Scientist: An aspartate sits beside a tyrosine in a loop of the Imm45 family immunity protein from Acinetobacter rudis, and an antibody Fv is modelled against that loop and its neighbours.

The target is: MWQLLEECERDLVWSGTVLRIFIKHKTEFYYTDQIVDLMFFNNPFCDYGSIGLIMISGAKAGYVELMFPPEAYGLDTLYAIQKSWLVDNLHEHLHLDKANDKVFIKDNISVLPFI

The starting Fv is: VH: QVQLQQSDAELVKPGASVKISCKASGYTSTYPILHWVKQKPEQGLEWIGYISLSLGDTKYNEKFKGKATLTADKSSSTAYMQLNSLTSEDSAVYFCKMHLSHYWGQGTTLTVSS VL: DIVMTQSQKFMSTSLGNRVSVTCKASQNVRNLVAWFQQKPGQSPKTLIYSASTRQSGVPDRFTGSGSGTDFTLTINNVQSEDLAEYFCQQYITFQETFGGGTKLEIK

Predicted structure:
Amino acid sequence: MWQLLEECERDLVWSGTVLRIFIKHKTEFYYTDQIVDLMFFNNPFCDYGSIGLIMISGAKAGYVELMFPPEAYGLDTLYAIQKSWLVDNLHEHLHLDKANDKVFIKDNISVLPFI
Amino acid sequence: QVQLQQSDAELVKPGASVKISCKASGYTSTYPILHWVKQKPEQGLEWIGYISLSLGDTKYNEKFKGKATLTADKSSSTAYMQLNSLTSEDSAVYFCKMHLSHYWGQGTTLTVSS
Amino acid sequence: DIVMTQSQKFMSTSLGNRVSVTCKASQNVRNLVAWFQQKPGQSPKTLIYSASTRQSGVPDRFTGSGSGTDFTLTINNVQSEDLAEYFCQQYITFQETFGGGTKLEIK
Repeated sequence: MWQLLEECERDLVWSGTVLRIFIKHKTEFYYTDQIVDLMFFNNPFCDYGSIGLIMISGAKAGYVELMFPPEAYGLDTLYAIQKSWLVDNLHEHLHLDKANDKVFIKDNISVLPFI
Repeated sequence: QVQLQQSDAELVKPGASVKISCKASGYTSTYPILHWVKQKPEQGLEWIGYISLSLGDTKYNEKFKGKATLTADKSSSTAYMQLNSLTSEDSAVYFCKMHLSHYWGQGTTLTVSS
Repeated sequence: DIVMTQSQKFMSTSLGNRVSVTCKASQNVRNLVAWFQQKPGQSPKTLIYSASTRQSGVPDRFTGSGSGTDFTLTINNVQSEDLAEYFCQQYITFQETFGGGTKLEIK
């Protein structure tokens, strides 16, 4: 179930979590009404700072958009990002308009079994 | 291949301090983290803390704050653990371990004896 | 602190048998569990990380399974060199915690 990022009850965001962002207005980075889908992923080649966001839709699918800075991480784990940090800082790091762009969060991507 | 080479065994008197080293090589991680772990004979393993080799950031088990001090020399890829005010309870084997590669050092035996 | 419990302190088996070592976490640790082997007088050797991923160079007779709170290390076709103590470890928190160990003896 999709929730607004600032309204969800979690304190920490783990790898596999998905963001859907609704862009309101054209900028140098986005077009009007663009939908941006990203997933939290873990880089297996970094001991510290291993969590990032990867594009999972559109022409940039498969490209890393952000590696989280140290201050974004949970206070007692290397494997999760503070929801509060995302609420306060994500817009700046992704070049979003905090007043108009909406960020939704969902715990998992569902995958279909091979049949 | 990751290798962690620890300094030689130490025999010290109560009240002294000791500095144990762990030199890392062959790692490919961008921001390597080294953990320190204590093992006493017939007892469990205890996490002491970690240090980022590149950034110098540390985290400590509260039990070891004031006992252990973690430092690193980035140019030599070497982490150090200083243990202060030694008592017989500090006699143990101390391991370093690299975080994501999960490789362990060979261990450094510390014997605190009067 | 997250407590990792290995309820079996000793296990005895014969060559070629299959054994399973269990580990329970006091709270959800997702898949952030490692298993390591320690032979007398030696340093630990990690066998499994991420609950089920074998470390490089580890024989495929070692398998890991589980997620959340219940984890199992399975040793198939037990060999004489598998005489050791086996530990689980969680690393979801900075403060890593370890199981008490399971000593495997071979008859």

Colleague: Every structure and change in binding here is computed, not measured. Numbering is sequential along each chain. H: and L: mark the antibody's heavy and light chains, and target residues have no prefix.

Scientist: In CDR-L1, L:Arg30 rests against Trp14. Is L:Arg30→Ser predicted to be deleterious to binding?

Colleague: Yes, severely, so the starting design remains the incumbent, our best so far. The variant cannot be placed reliably on the target. Serine is probably too short to cover the indole ring as arginine does.

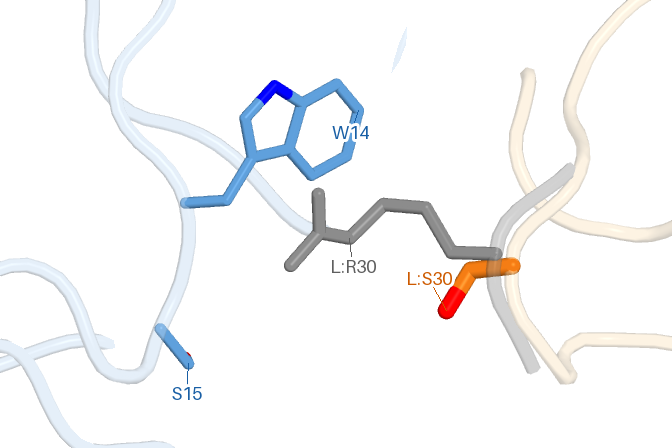
L:Arg30→Ser near Trp14 and Ser15, with the old side chain gray, the new one orange and target residues blue. Throughout, dashed lines are the polar contacts of just the one model drawn; a bond that most other predictions lack is treated as absent in the text.

Scientist: What is the expected outcome of H:Tyr50→Phe/H:Ser52→Val/L:Phe94→Leu? In CDR-H2, H:Tyr50 grazes Tyr48 and Leu78, while H:Ser52 has no consistent contact. In CDR-L3, L:Phe94 lies along Leu75 through Leu78, hydrogen-bonding backbone to backbone with Asp76.

Colleague: Binding is predicted to improve, and this becomes the incumbent. H:Val52 meets Tyr48, H:Phe50 brushes Leu78, and L:Leu94 keeps everything except Leu75. L:Thr93 also settles against Asp76. Nonpolar cover for Tyr48 may help, but no single edit can take the credit.

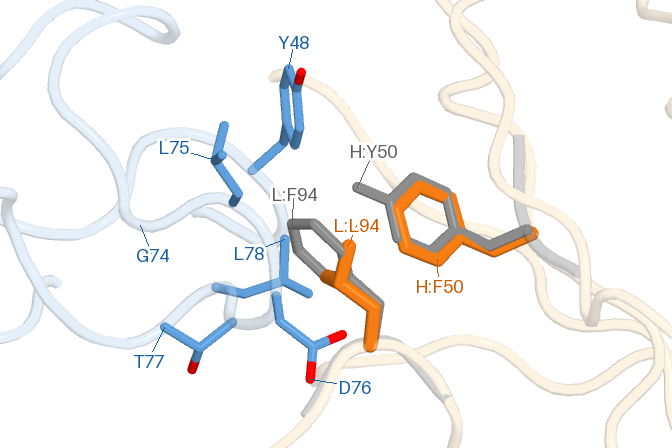
L:Phe94→Leu and H:Tyr50→Phe with Tyr48 and the stretch from Gly74 to Leu78.

Scientist: With L:Thr93 now against Asp76, is L:Thr93→Ile predicted to improve on the incumbent?

Colleague: No, it is a step backward. Isoleucine only skims Asp76 and Thr77, although H:Ser29 gains a hydrogen bond to Asp47. A small polar side chain may be the better neighbour for charged Asp76.

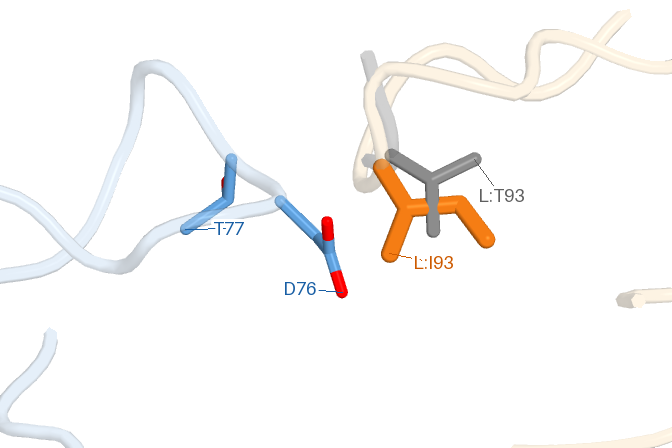
L:Thr93→Ile beside Asp76 and Thr77.

Scientist: H:Pro32, in CDR-H1, just reaches Asp47. After H:Pro32→Glu, does predicted binding go down?

Colleague: Yes, it goes down. Glutamate makes equally little contact, and H:Tyr31 comes away from Tyr48. Repulsion from Asp47 or the loss of proline's rigidity could be responsible.

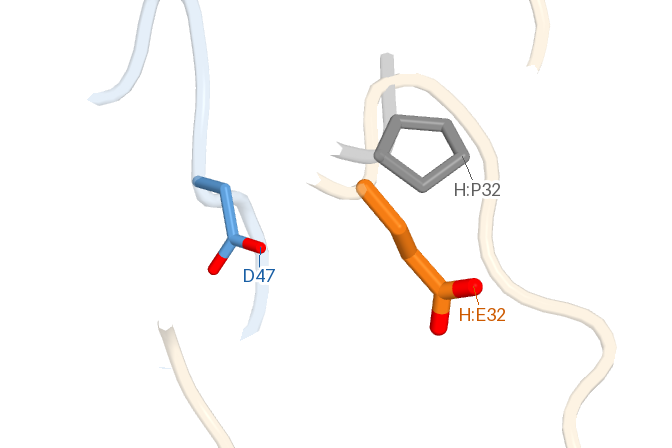
H:Pro32→Glu beside Asp47.

Scientist: L:Leu94 contacts Asp76, Thr77 and Leu78. Is L:Leu94→Tyr deleterious?

Colleague: No, it is predicted to be neutral, and leucine stays. Tyrosine keeps the packing and backbone bond with Asp76 but loses Thr77 and Leu78, while L:Thr93 leaves Asp76. The contacts don't explain why these losses cost so little.

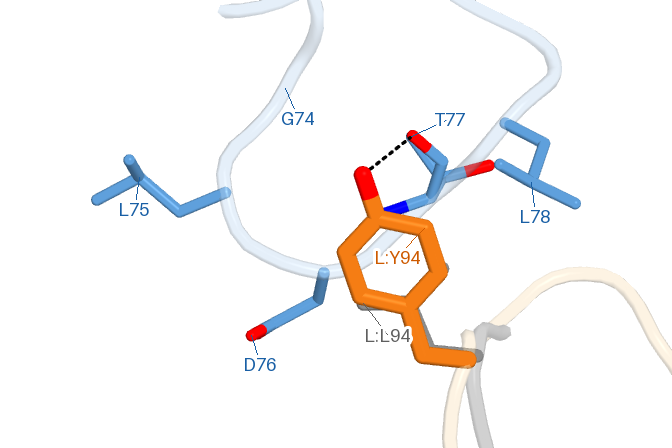
L:Leu94→Tyr along the target loop from Gly74 to Leu78.

Scientist: H:Tyr31, in CDR-H1, leans on Tyr48. What is expected of H:Tyr31→Asn?

Colleague: Improved binding is predicted, and the edit is carried forward. Asparagine still lies against Tyr48, and both its backbone and its side chain now hydrogen-bond to that residue's backbone. The compact amide seems to suit the loop's exposed main chain better than a ring does.

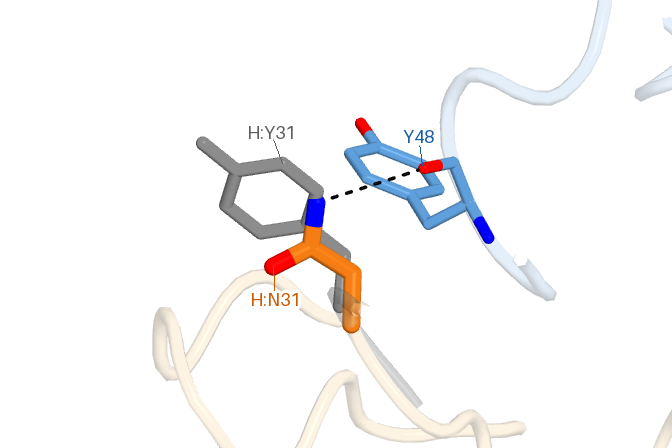
H:Tyr31→Asn beside Tyr48.

Scientist: In the same CDR, H:Ser29 grazes Phe45 and Asp47, and H:Pro32 grazes Asp47. H:Ile33 contacts Asp47, Tyr48 and Leu78, its backbone bonding to Asp47. Is H:Ser29→His/H:Pro32→Ile/H:Ile33→Leu a predicted improvement?

Colleague: No, a large step backward, with no trustworthy pose to read contacts from. Together the edits may reshape the loop that holds Asp47, but their effects cannot be separated.

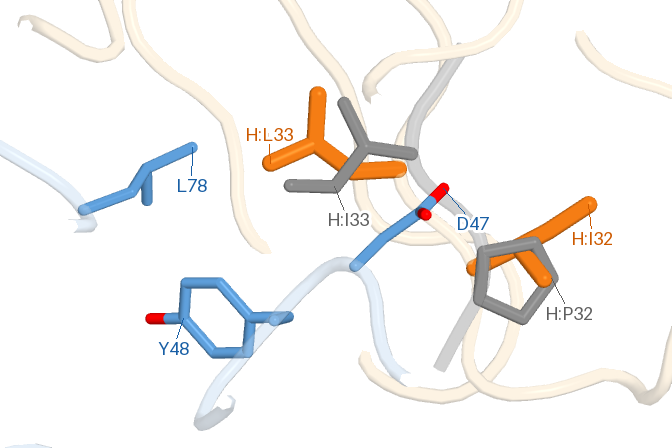
H:Ile33→Leu and H:Pro32→Ile laid onto the earlier design's pose, with Asp47, Tyr48 and Leu78.

Scientist: L:Ile92, in CDR-L3, sits against Trp14, and its backbone hydrogen-bonds to Thr77. Does modelled binding fall after L:Ile92→Asn?

Colleague: Yes, steeply. The Thr77 bond survives, but the Trp14 contact goes and the pose shifts. L:Tyr91 loses Tyr79, and H:Leu100 loses Cys46 and its backbone bond to Asp47. Hydrophobic contact with Trp14 probably helps position the whole Fv.

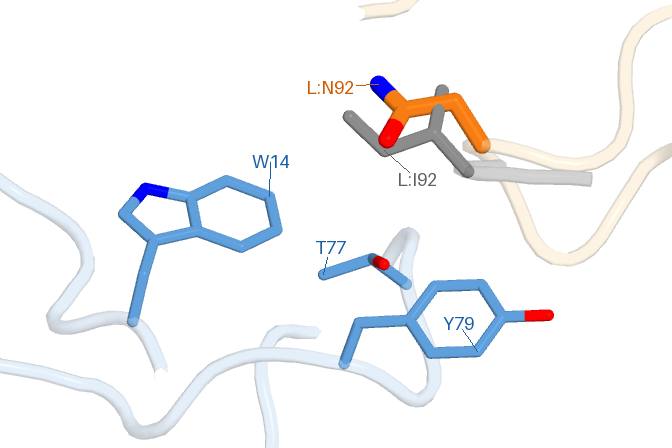
L:Ile92→Asn with Trp14, Thr77 and Tyr79.

Scientist: L:Leu94 still spans Asp76 to Leu78. Is restoring the original residue, L:Leu94→Phe, deleterious?

Colleague: Yes, strongly so in the prediction, and no dependable pose emerges. Size alone cannot explain it, since the starting design accommodates phenylalanine and tyrosine is neutral in its own trial. The edits accumulated elsewhere may matter, but the contacts offer no answer.

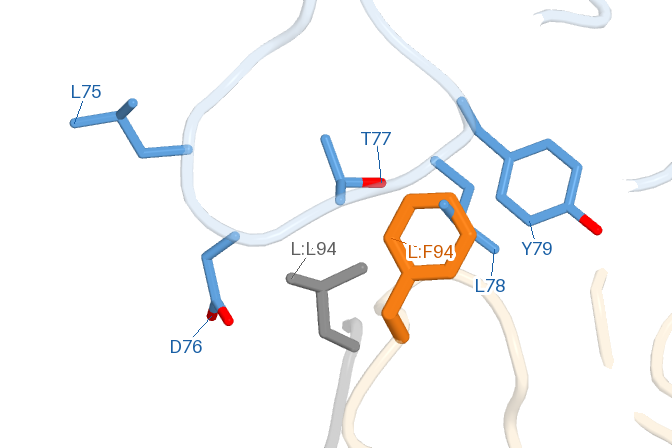
L:Leu94→Phe laid onto the earlier design's pose, beside Leu75 through Tyr79.

Scientist: H:Val52 lies against Tyr48. What is the expected outcome of H:Val52→Asp?

Colleague: Binding is expected to be much diminished, with the antibody's placement left uncertain. Burying a carboxylate against an aromatic ring would strip away its water with little in return, which is a plausible cause.

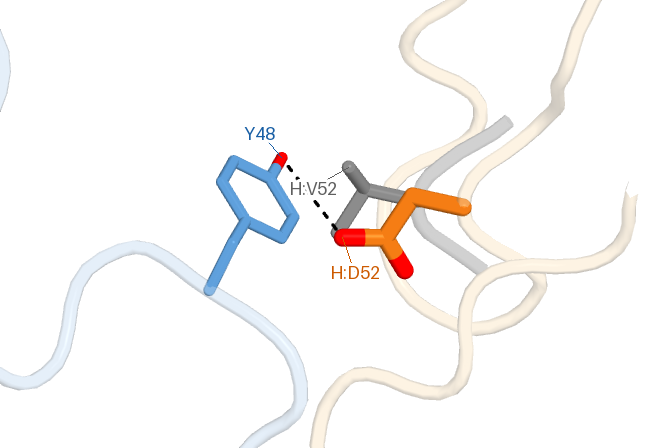
H:Val52→Asp beside Tyr48.

Scientist: L:Tyr91, in CDR-L3, packs against Tyr79. Is L:Tyr91→Arg predicted to beat the incumbent?

Colleague: No, it falls far behind and yields no reliable complex. Arginine can stack on aromatic rings, but here a flexible, charged chain seems a poor substitute for tyrosine's flat surface.

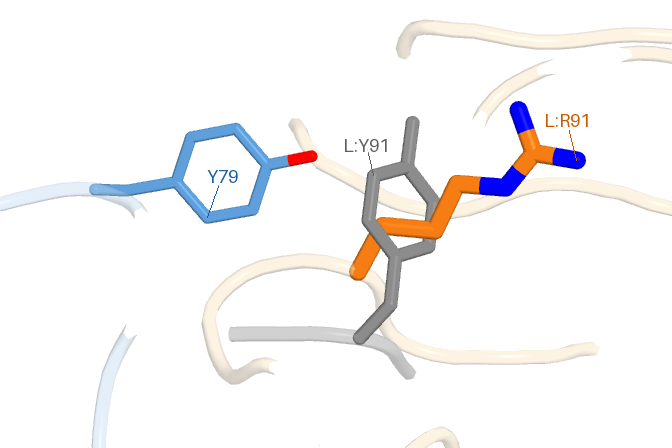
L:Tyr91→Arg laid onto the earlier design's pose, beside Tyr79.

Scientist: In the incumbent's CDR-H3, H:Leu100 contacts Phe45, Cys46 and Asp47, and its backbone bonds to Asp47. After H:Leu100→Lys, does predicted binding go down?

Colleague: No, it rises sharply, giving a new incumbent. Lysine keeps that backbone bond and runs along Pro44, Cys46, Asp47 and Tyr79. It also hydrogen-bonds to Asn42, Ser50 and the backbones of Asn43 and Cys46. Its hydrocarbon stem probably stands in for leucine, while its ammonium tip reaches oxygens that leucine cannot bond with.

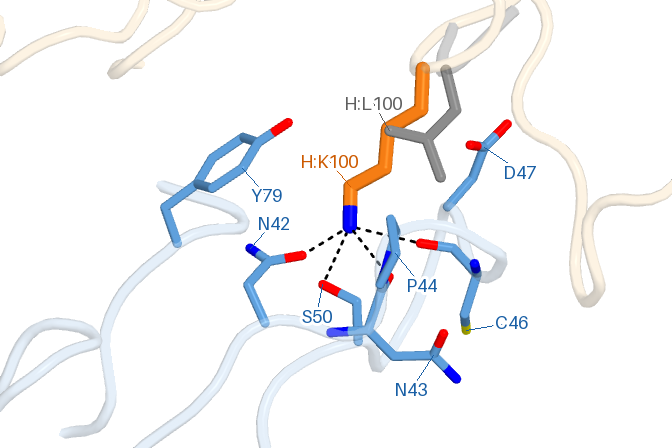
H:Leu100→Lys among Asn42, Asn43, Pro44, Cys46, Asp47, Ser50 and Tyr79.

Scientist: In CDR-H2, H:Phe50 now rests on Leu78, while H:Val52 and H:Leu55 contact Tyr48. Is H:Phe50→Val/H:Val52→Met/H:Leu55→Trp deleterious?

Colleague: Yes, it is predicted to be highly deleterious. H:Met52 keeps Tyr48, but H:Trp55 hardly reaches it and H:Val50 has no lasting contact. H:Asp57 loses its hydrogen bond to Tyr48, L:Thr93 loses Asp76, and L:Leu94 loses Thr77. A new salt bridge from H:Lys59 to Asp76 apparently cannot offset the poorer combined fit.

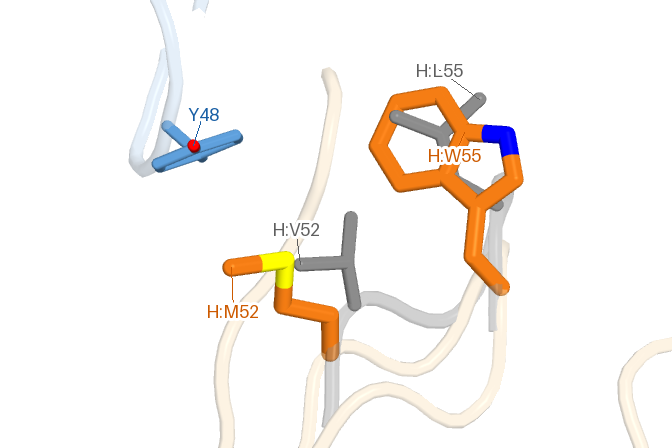
H:Val52→Met and H:Leu55→Trp beside Tyr48.

Scientist: In CDR-H1, H:Thr30 pairs backbone to backbone with Phe45 and Asp47, and its hydroxyl bonds to the Phe45 backbone. What outcome is expected for H:Thr30→Val?

Colleague: Predicted binding diminishes. Valine keeps the main-chain bonds and adds contact with Cys46, but has no hydroxyl. Since the two side chains are so similar in shape, the missing hydrogen bond is the likely cause.

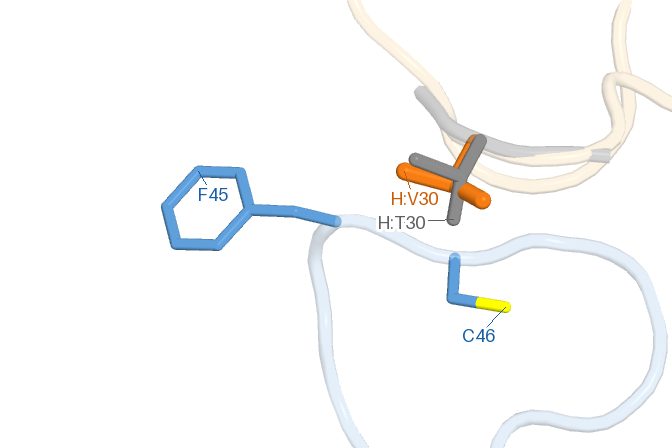
H:Thr30→Val beside Phe45 and Cys46.

Scientist: H:Asp57, in CDR-H2, hydrogen-bonds to Tyr48. Is H:Asp57→His a predicted improvement?

Colleague: No, it is roughly equal, so aspartate stays. Histidine also bonds to Tyr48 and packs against it, while H:Lys100 loses its packing with Cys46. Either polar partner seems to serve.

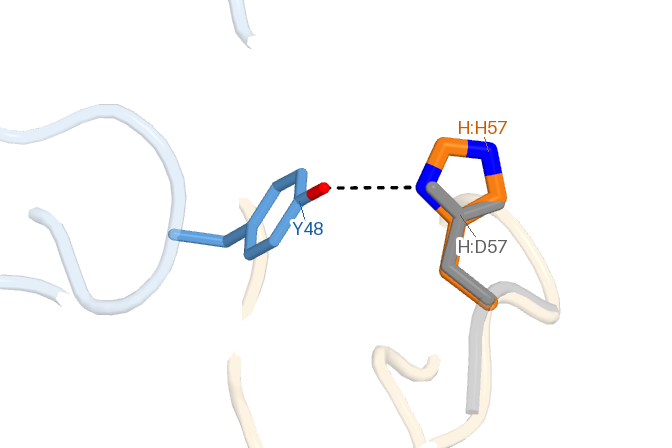
H:Asp57→His beside Tyr48.

Scientist: H:Thr30 bonds to Phe45 and Asp47, H:Asn31 bonds to Tyr48, and H:Phe50 covers Leu78. After H:Thr30→Glu/H:Asn31→Lys/H:Phe50→Ser, does computed binding drop?

Colleague: Yes, a long way. H:Glu30 keeps only the main-chain bond with Phe45, H:Lys31 lacks asparagine's side-chain bond, and H:Ser50 loses Leu78. H:Lys100 gives up its Cys46 packing and its bonds to Asp47 and Ser50, although H:Ser29 gains a bond to the Asp47 backbone. The edits probably loosen the hydrogen-bond network, but none can be blamed individually.

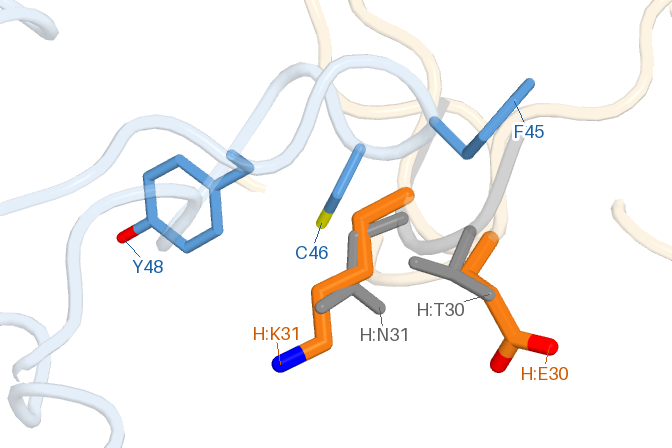
H:Asn31→Lys and H:Thr30→Glu with Phe45, Cys46 and Tyr48.

Scientist: Which design is best overall?

Colleague: The one carrying H:Tyr31→Asn/H:Tyr50→Phe/H:Ser52→Val/H:Leu100→Lys/L:Phe94→Leu. It is predicted to bind far better than the start, and its interface is modelled with confidence.

Its sequence is: VH: QVQLQQSDAELVKPGASVKISCKASGYTSTNPILHWVKQKPEQGLEWIGFIVLSLGDTKYNEKFKGKATLTADKSSSTAYMQLNSLTSEDSAVYFCKMHKSHYWGQGTTLTVSS VL: DIVMTQSQKFMSTSLGNRVSVTCKASQNVRNLVAWFQQKPGQSPKTLIYSASTRQSGVPDRFTGSGSGTDFTLTINNVQSEDLAEYFCQQYITLQETFGGGTKLEIK

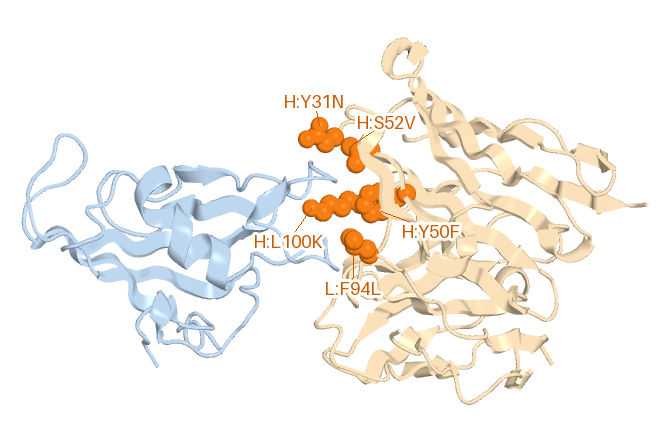
The whole final complex, with the target pale blue, the antibody pale orange and the changed side chains as orange spheres.

Scientist: So what does this target want from a binder?

Colleague: Along Asn42 to Ser50, the predictions favor side chains that hydrogen-bond to the target's backbone: lysine at H:100 above all, asparagine at H:31 and threonine at H:30. H:Ile33 and H:His99 also contact Asp47 and Leu78, though neither is edited alone.

Around the target's rings and Leu78, they favor fitted, largely nonpolar contact. L:Ile92 and the long L:Arg30 cover Trp14, L:Tyr91 meets Tyr79, H:Val52 and H:Leu55 meet Tyr48, and H:Phe50 and L:Leu94 meet Leu78. At H:57, aspartate or histidine can bond to Tyr48, and threonine at L:93 suits Asp76.

They disfavor acids at H:32 or H:52, arginine at L:91, small polar residues facing Trp14 and, in the later design, phenylalanine at L:94. Charge appears to pay where hydrogen-bond partners surround it, and to cost where it replaces packing against a ring.